Client: A tyrosine sits among the helices at this site on a bestrophin family protein from Moraxellaceae, and my starting nanobody rests against it.

The target sequence is: MGFRNNACYDRWWEGRKLWGALIANTRHLSRDSHFLHDDDRRAILVYMLIFVNLFRDRLRHQKLPVERFADYLDIDDKDKDELNTLIRQHINAPQVVLERMQHRLIHAVKSGQISDIIYTSIQRHIIEMGNIQAG

The starting nanobody is: QVQLVESGGGLVQAGGTLKLSCAASGSTSNILQLAWYRQAPGKQRELVASITGGGRTKYADSVKGRFTISKDNAENTLYLRMNSLKPEDTAVYYCKAPDISEIDLIDYWGQGTQVTVSS

In silico complex, binder last:
């Protein structure tokens, strides 16, 4: 029950704190993404769901069918198959998902849909998701 | 919270036409797509057609070319126009809306509307 049990408890408690931070961040992203056109907002939110569920599966050591969310993305079959493969492997999928969210925001700025100030406001939430994942 | 109410079902002869409506109310901003499902007696509920917020449509093979899904964003209403109806289209038709809930999807369903196609 000595040092090893204390390290397991500390890791468990840190996971709980990180999960709470992630949930709070998803609420901010859901609110702030209303600046986007509906299609871009939905894509961002679907990627958010994939990310959150990948993180949860890591914390619980479970493998729930996260691939079901990819059906709501408007991407070609090749890109969807690639993403689902990464999801099943749990290797790079969270970082790929964050990159895809970032690319949607960059496109929105370049097309004039949102300003660079609004981009920075929304991007902050994606950066925080990455920080939470690294912890 | 999302509420879905279907209407427009009824009895029609084979070859006929019906138009189903599904009125959506409540907090609809997080709905990912809208869909029509149907359930014939003794069978499992099956997808008939779906439409995304961006307007992309998807149809079951059994209804392609005969059914048309559409939506009116201003009225938050989903439609299914059913042409060339067959007896095998007889079923309860349900409207479905998957909604985002922080960490998952919550499926909202309407009460269903009966479509009966006589031979």
């Amino acid at each position: 029950m000595g040092f090893r049990n204390n390290a397991c408890y500390d890791r468990w408690w840190e996971g709980r704190k990180l999960w709470g931070a992630l949930i709070a961040n998803t609420r901010h992203l859901s609110r702030d993404s209303h600046f986007l056109h509906d299609d871009d907002r939905r894509a961002i939110l679907v990627y958010m769901l994939i990310f959150v569920n990948l993180f949860r599966d890591r914390l619980r050591h479970q493998k729930l069918p996260v691939e079901r969310f990819a059906d709501y993305l408007d991407i070609d079959d090749k890109d969807k198959d690639e993403l689902n493969t990464l999801i099943r492997q749990h290797i790079n999928a969270p970082q790929v998902v964050l990159e895809r969210m970032q690319h949607r925001l960059i496109h929105a700025v370049k097309s004039g849909q949102i300003s660079d100030i609004i981009y920075t406001s929304i991007q902050r939430h994606i950066i925080e998701m990455g920080n939470i994942q690294a912890g | 919270q999302v509420q879905l109410v279907e209407s427009g079902g009824g009895l029609v002869q084979a070859g006929g036409t019906l138009k189903l409506s599904c009125a959506a109310s409540g907090s609809t901003s997080n709905i990912l797509q809208l869909a029509w499902y149907r359930q014939a007696p003794g069978k499992q509920r099956e997808l008939v057609a779906s439409i995304t917020g961006g307007g992309r449509t998807k149809y079951a093979d059994s209804v392609k070319g005969r059914f048309t899904i559409s939506k009116d964003n201003a009225e938050n209403t989903l439609y299914l126009r059913m042409n060339s109806l067959k007896p095998e289209d007889t079923a309860v038709y349900y409207c479905k809306a998957p909604d985002i809930s922080e960490i998952d999807l919550i499926d909202y369903w309407g009460q269903g509307t009966q479509v009966t196609v006589s031979s």

Consultant: That is target Tyr72, which meets the binder's CDR1 and CDR3 loops. Numbering runs sequentially along each chain, with no antibody scheme. All structures and binding effects here come from computation rather than measurement. Each step modifies the best design so far, the parent sequence, and only improvements carry forward.

Client: Should I prioritize N30Q with L32M?

Consultant: No, predicted binding falls. Binder Met32 keeps leucine's contacts with target Arg42, Val46 and Tyr72, but Gln30 only grazes target Arg41, where asparagine makes a hydrogen bond. That loss may matter, though either substitution could be responsible.

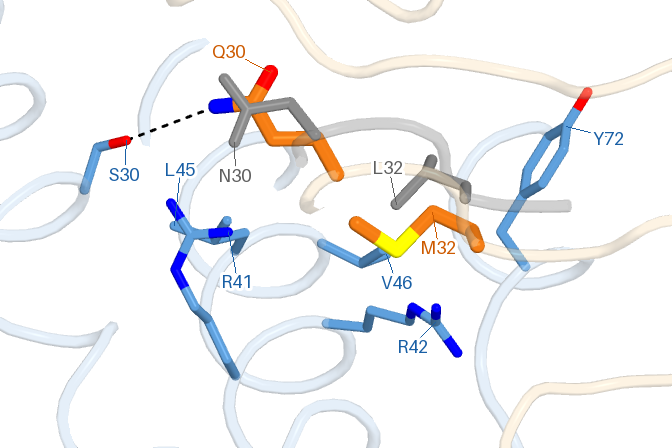
N30Q and L32M, with old side chains gray and new ones orange, near target Arg41, Arg42, Val46 and Tyr72 in blue. These views use one predicted model apiece and draw its polar contacts as dashes; the text follows the consensus of the predictions, so the two can differ.

Client: Would a variant with G54F and I100E lose grip?

Consultant: Yes, its predicted grip loosens greatly, and no reliable arrangement emerges. In the parent sequence, Gly54 makes a backbone hydrogen bond to target Asp39, and Ile100 lies against target Leu45 and Leu49. A ring could crowd the first spot, and a charge probably suits the second poorly.

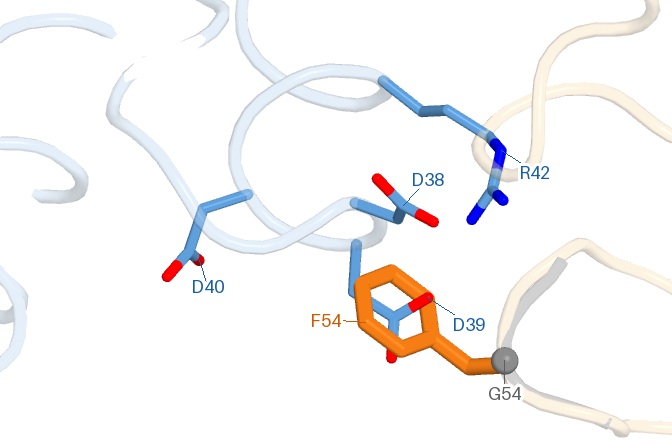
G54F laid onto the parent's pose, near target Asp38, Asp39, Asp40 and Arg42.

Client: What does L32Y do to affinity?

Consultant: It lowers predicted affinity. Binder Leu32 nestles among target Arg42, Val46 and Tyr72, where tyrosine may be too bulky, but the variant's placement is uncertain.

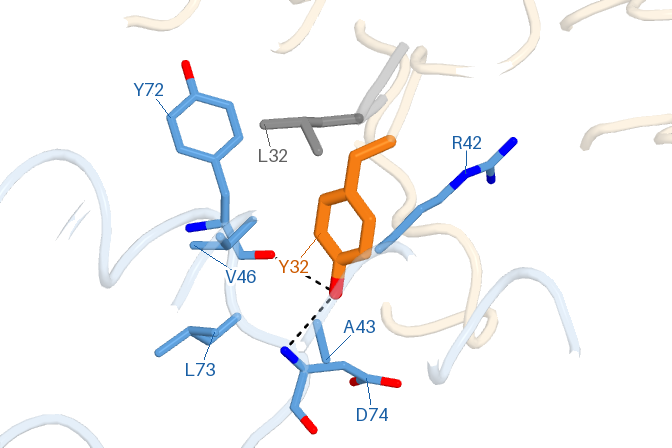
L32Y beside target Arg42, Val46 and Tyr72.

Client: Do Q33M, P98A and E102D hold the target more firmly than the parent sequence does?

Consultant: Yes, more firmly in the predictions, so all three carry forward. Binder Met33 keeps target Tyr72 and adds Asp71, while Ala98 retains target Tyr72 and Asp102 preserves the salt bridge to target Arg27. Elsewhere, backbone hydrogen bonds rearrange, binder Ile103 reaches target Ile23, and binder Arg56 loses its salt bridge to target Asp74. No single substitution can take the credit.

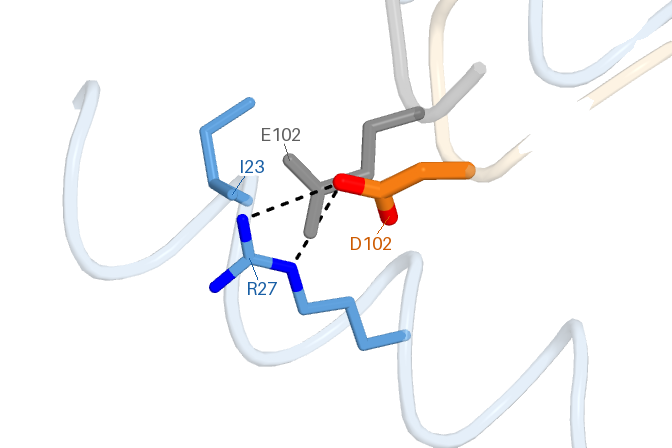
E102D beside target Ile23 and Arg27.

Client: Does L32N deserve priority?

Consultant: No, computed binding falls sharply. Binder Asn32 hydrogen bonds to target Arg42 but gives up leucine's packing. The binder shifts, and its Met33 leaves target Asp71 and Tyr72. A polar bond apparently cannot replace that hydrophobic fit.

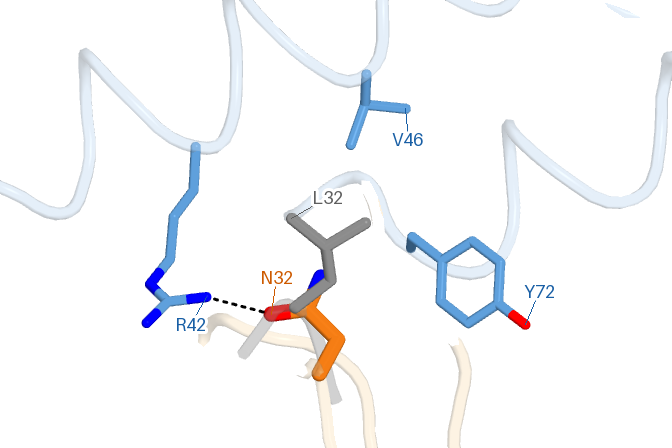
L32N beside target Arg42, Val46 and Tyr72.

Client: Would I100T with L105F loosen the grip?

Consultant: Yes, the modelled grip loosens. Binder Thr100 keeps target Leu49 but loses Leu45, while Phe105 adds target Leu49 to the existing Phe69 and Tyr72 contacts. The smaller, more polar threonine may cost more than the ring returns.

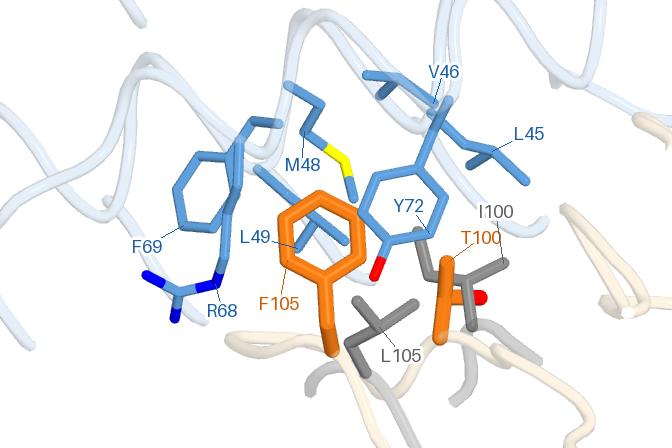
I100T and L105F near target Leu45, Leu49, Phe69 and Tyr72.

Client: How do L32F and R56I affect affinity?

Consultant: They lower predicted affinity considerably. Binder Phe32 touches target Leu45 but loses Tyr72. Binder Ile56 rests on target Asp74, giving up arginine's contacts with Ile75 and Asp76, including a hydrogen bond to the Ile75 backbone that its side chain cannot make. Either change could hurt.

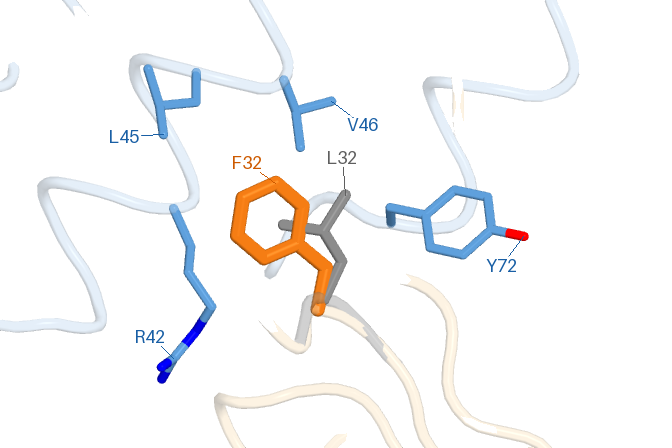
L32F among target Arg42, Leu45, Val46 and Tyr72.

Client: I'm curious whether L105R leaves the target bound more firmly.

Consultant: Yes, it is predicted to, and it joins the parent sequence. Binder Leu105 lies against target Phe69 and Tyr72, whereas arginine finds no lasting partner. Elsewhere, binder Leu32 gains target Leu45 and binder Thr52 gains target Tyr72, while some other contacts lapse. The interface may settle better overall, but arginine's own contacts don't explain the gain.

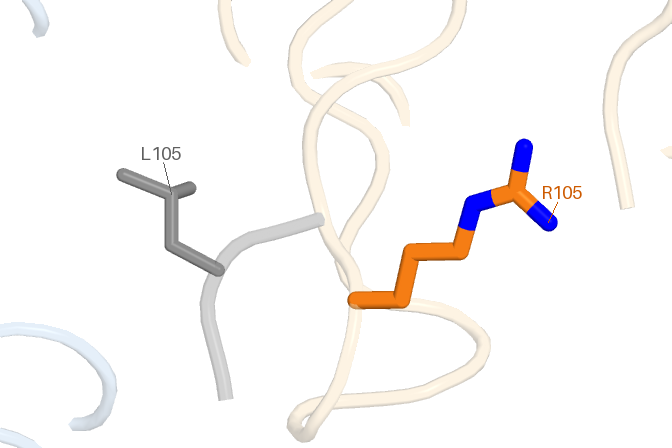
L105R with the old binder laid onto the new pose and no target residue close enough to draw.

Client: Should I prioritize N30R with I106V?

Consultant: No, expected binding drops steeply. Binder Arg30 loses asparagine's hydrogen bond to target Arg41, and Val106 loses isoleucine's hold on target Leu49 and Phe69, perhaps by being too short. A salt bridge gained between binder Asp102 and target Arg27 apparently cannot compensate.

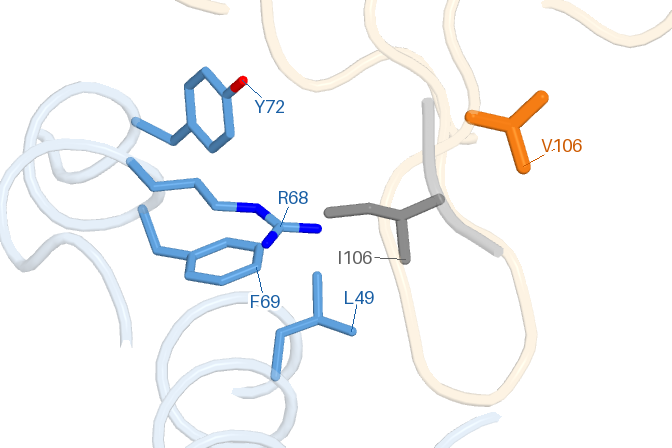
I106V near target Leu49, Arg68, Phe69 and Tyr72.

Client: If the variant with M33E and L34M were made, would it lose grip?

Consultant: Yes, its computed grip is far looser. Binder residue 33 still touches target Tyr72, and residue 34 has no steady target partner before or after. However, the binder moves, separating its Leu32 from target Arg42 and Leu45, and its Thr52 from Tyr72. The new charge or altered internal packing could be the cause.

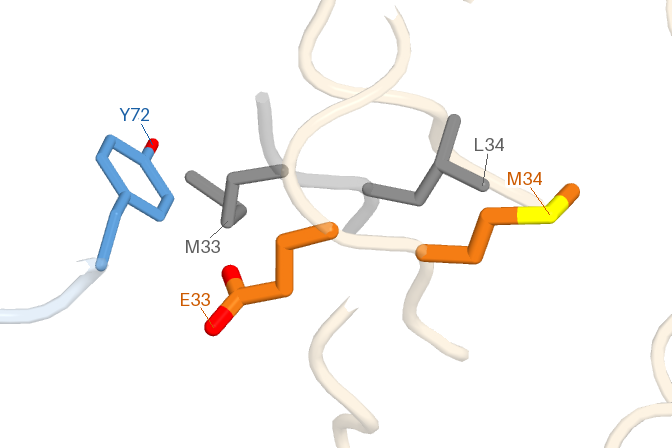
M33E and L34M with target Tyr72.

Client: What does I100L do to affinity?

Consultant: It lowers modelled affinity. Both side chains touch target Leu45, Met48 and Leu49, so the contacts offer no explanation. Isoleucine's branching may simply fit better.

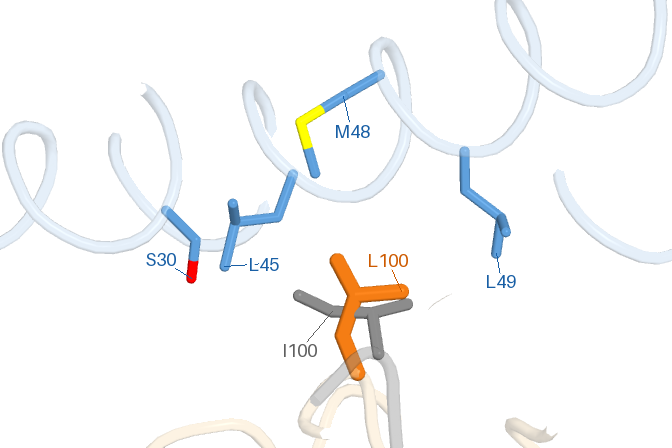
I100L against target Leu45, Met48 and Leu49.

Client: Is the target held more firmly with G53N?

Consultant: No, far less firmly, by prediction. Binder Gly53 only brushes target Arg42 and Asp74, while asparagine presses against Arg42. Added contact doesn't account for the drop, but the loop may need glycine's backbone freedom.

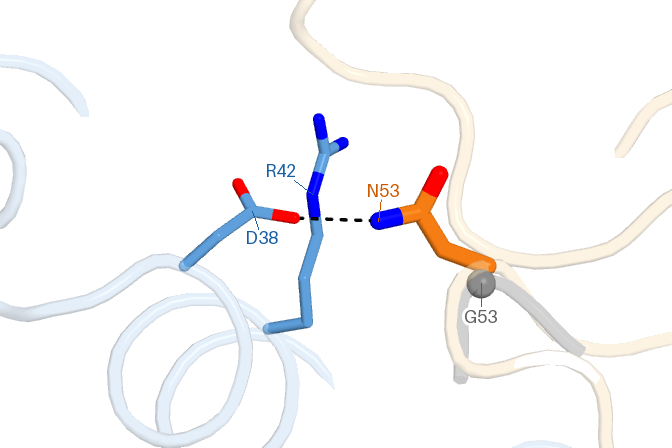
G53N near target Asp38 and Arg42.

Client: Is the combination of L32Y, A98L and D104V worth prioritizing?

Consultant: No, predicted binding falls a long way, leaving no dependable picture of the complex. In the parent sequence, Leu32 and Ala98 both meet target Tyr72, and Asp104 skims target Trp19 and Ile23. L32Y is unfavorable alone, so it probably contributes.

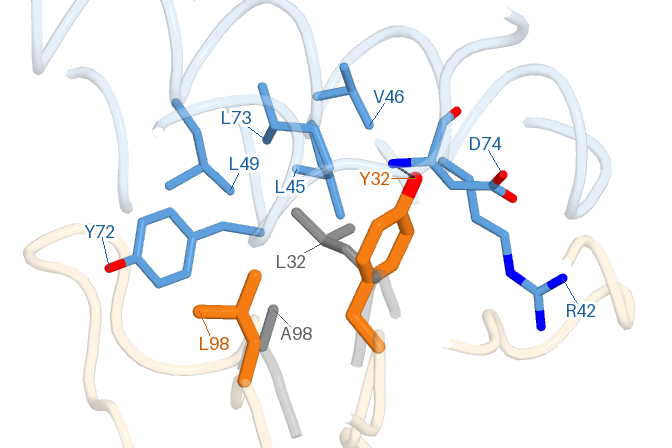
L32Y and A98L near target Arg42, Leu45, Val46 and Tyr72.

Client: Would R56W with I106F weaken the grip?

Consultant: Yes, the expected grip is much weaker, and the variant cannot be placed with confidence. Binder Arg56 normally bonds to the backbone of target Ile75, and Ile106 sits against target Leu49 and Phe69. Large rings might disrupt either fit.

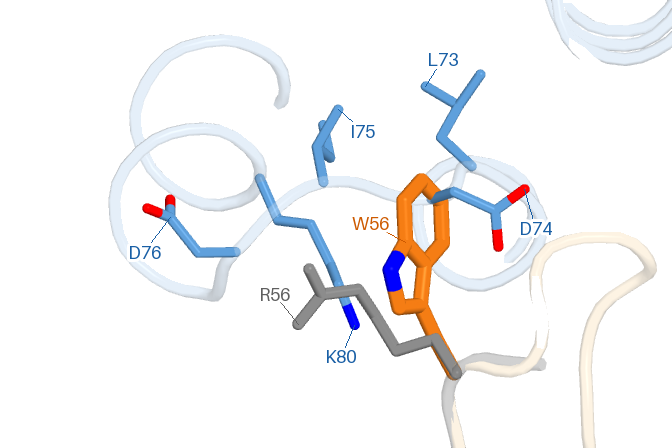
R56W laid onto the parent's pose, near target Asp74, Ile75 and Asp76.

Client: What happens to affinity with N30G, L32F and I106L?

Consultant: Predicted affinity plunges, and the new contacts are unclear. This step removes the side chain that bonds to target Arg41 and reshapes two that cover target Leu45, Val46, Leu49 and their neighbors. The effects cannot be separated.

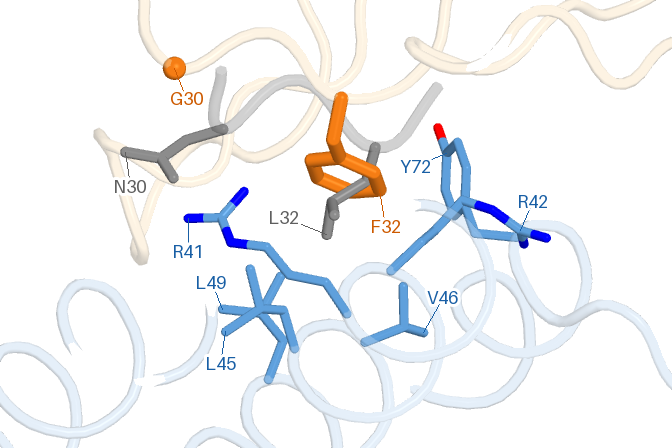
N30G and L32F near target Arg41, Arg42, Val46 and Tyr72.

Client: Does I103R give a firmer hold than the parent sequence?

Consultant: No, the computed hold is far weaker, with no trustworthy pose. Binder Ile103 lies among target Ile23, Leu49 and Val52, a hydrophobic patch where burying a charge is probably costly.

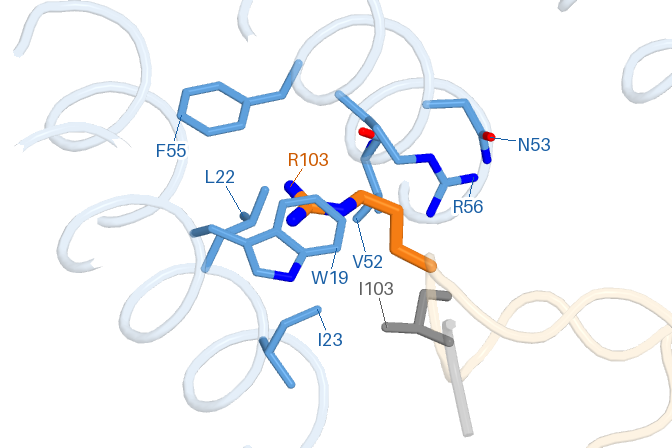
I103R laid onto the parent's pose, near target Trp19, Ile23 and Val52.

Client: Should I prioritize A98I with D104E?

Consultant: Yes, predicted binding rises, and both are kept. Binder Ile98 stays on target Tyr72. Where aspartate hardly reaches, binder Glu104 hydrogen bonds to target Trp19 and lies against Trp19 and Ile23. Its extra length plausibly helps, though the substitutions aren't separated. The gain comes despite a lost salt bridge between binder Lys58 and target Asp71, and binder Ile106 leaving target Phe69.

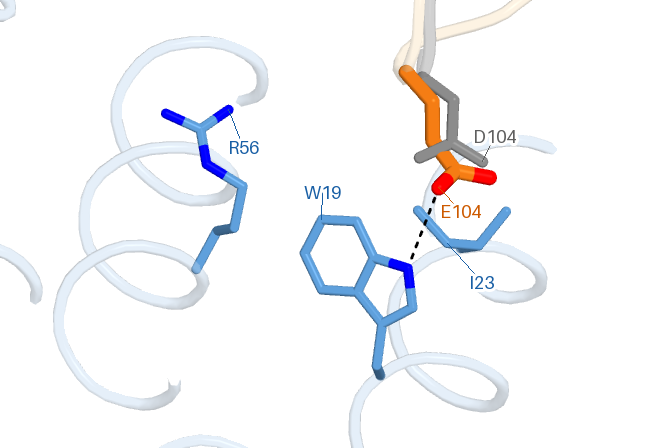
D104E beside target Trp19, Ile23 and Arg56.

Client: Which design is best overall?

Consultant: The one carrying Q33M, P98I, E102D, D104E and L105R. It is predicted to bind far better than the start, with a confidently modelled interface.

Its sequence is: QVQLVESGGGLVQAGGTLKLSCAASGSTSNILMLAWYRQAPGKQRELVASITGGGRTKYADSVKGRFTISKDNAENTLYLRMNSLKPEDTAVYYCKAIDISDIERIDYWGQGTQVTVSS

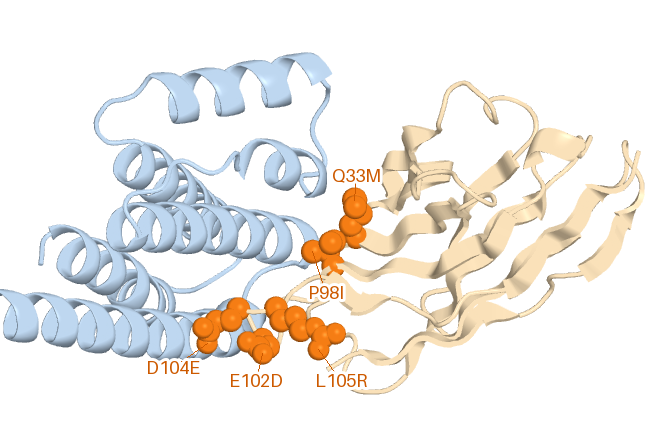
The final complex, with the target pale blue, the binder pale orange and side chains that differ from the start as orange spheres.

Client: What does this target want from a binder?

Consultant: The predictions favor closely fitting aliphatic side chains on its helices: binder Leu32 among target Arg42, Leu45, Val46 and Tyr72, binder Met33 and Ile98 on that tyrosine, and binder Ile100, Ile103 and Ile106 around target Leu49.

Around that core, they favor polar partners: binder Asn30 for target Arg41, Thr52 and Gly54 for target Asp74, Arg56 for the backbone of target Ile75, Glu104 for target Trp19, and Asp107 for target Arg68. They also prefer glycine to asparagine at binder position 53, and arginine to leucine at 105.

They argue against tyrosine or asparagine at binder position 32, arginine at 103, and even leucine at 100. Negative charges at 33 or 100 and rings at 54, 56 or 106 also look unfavorable, though that evidence comes only from combined substitutions.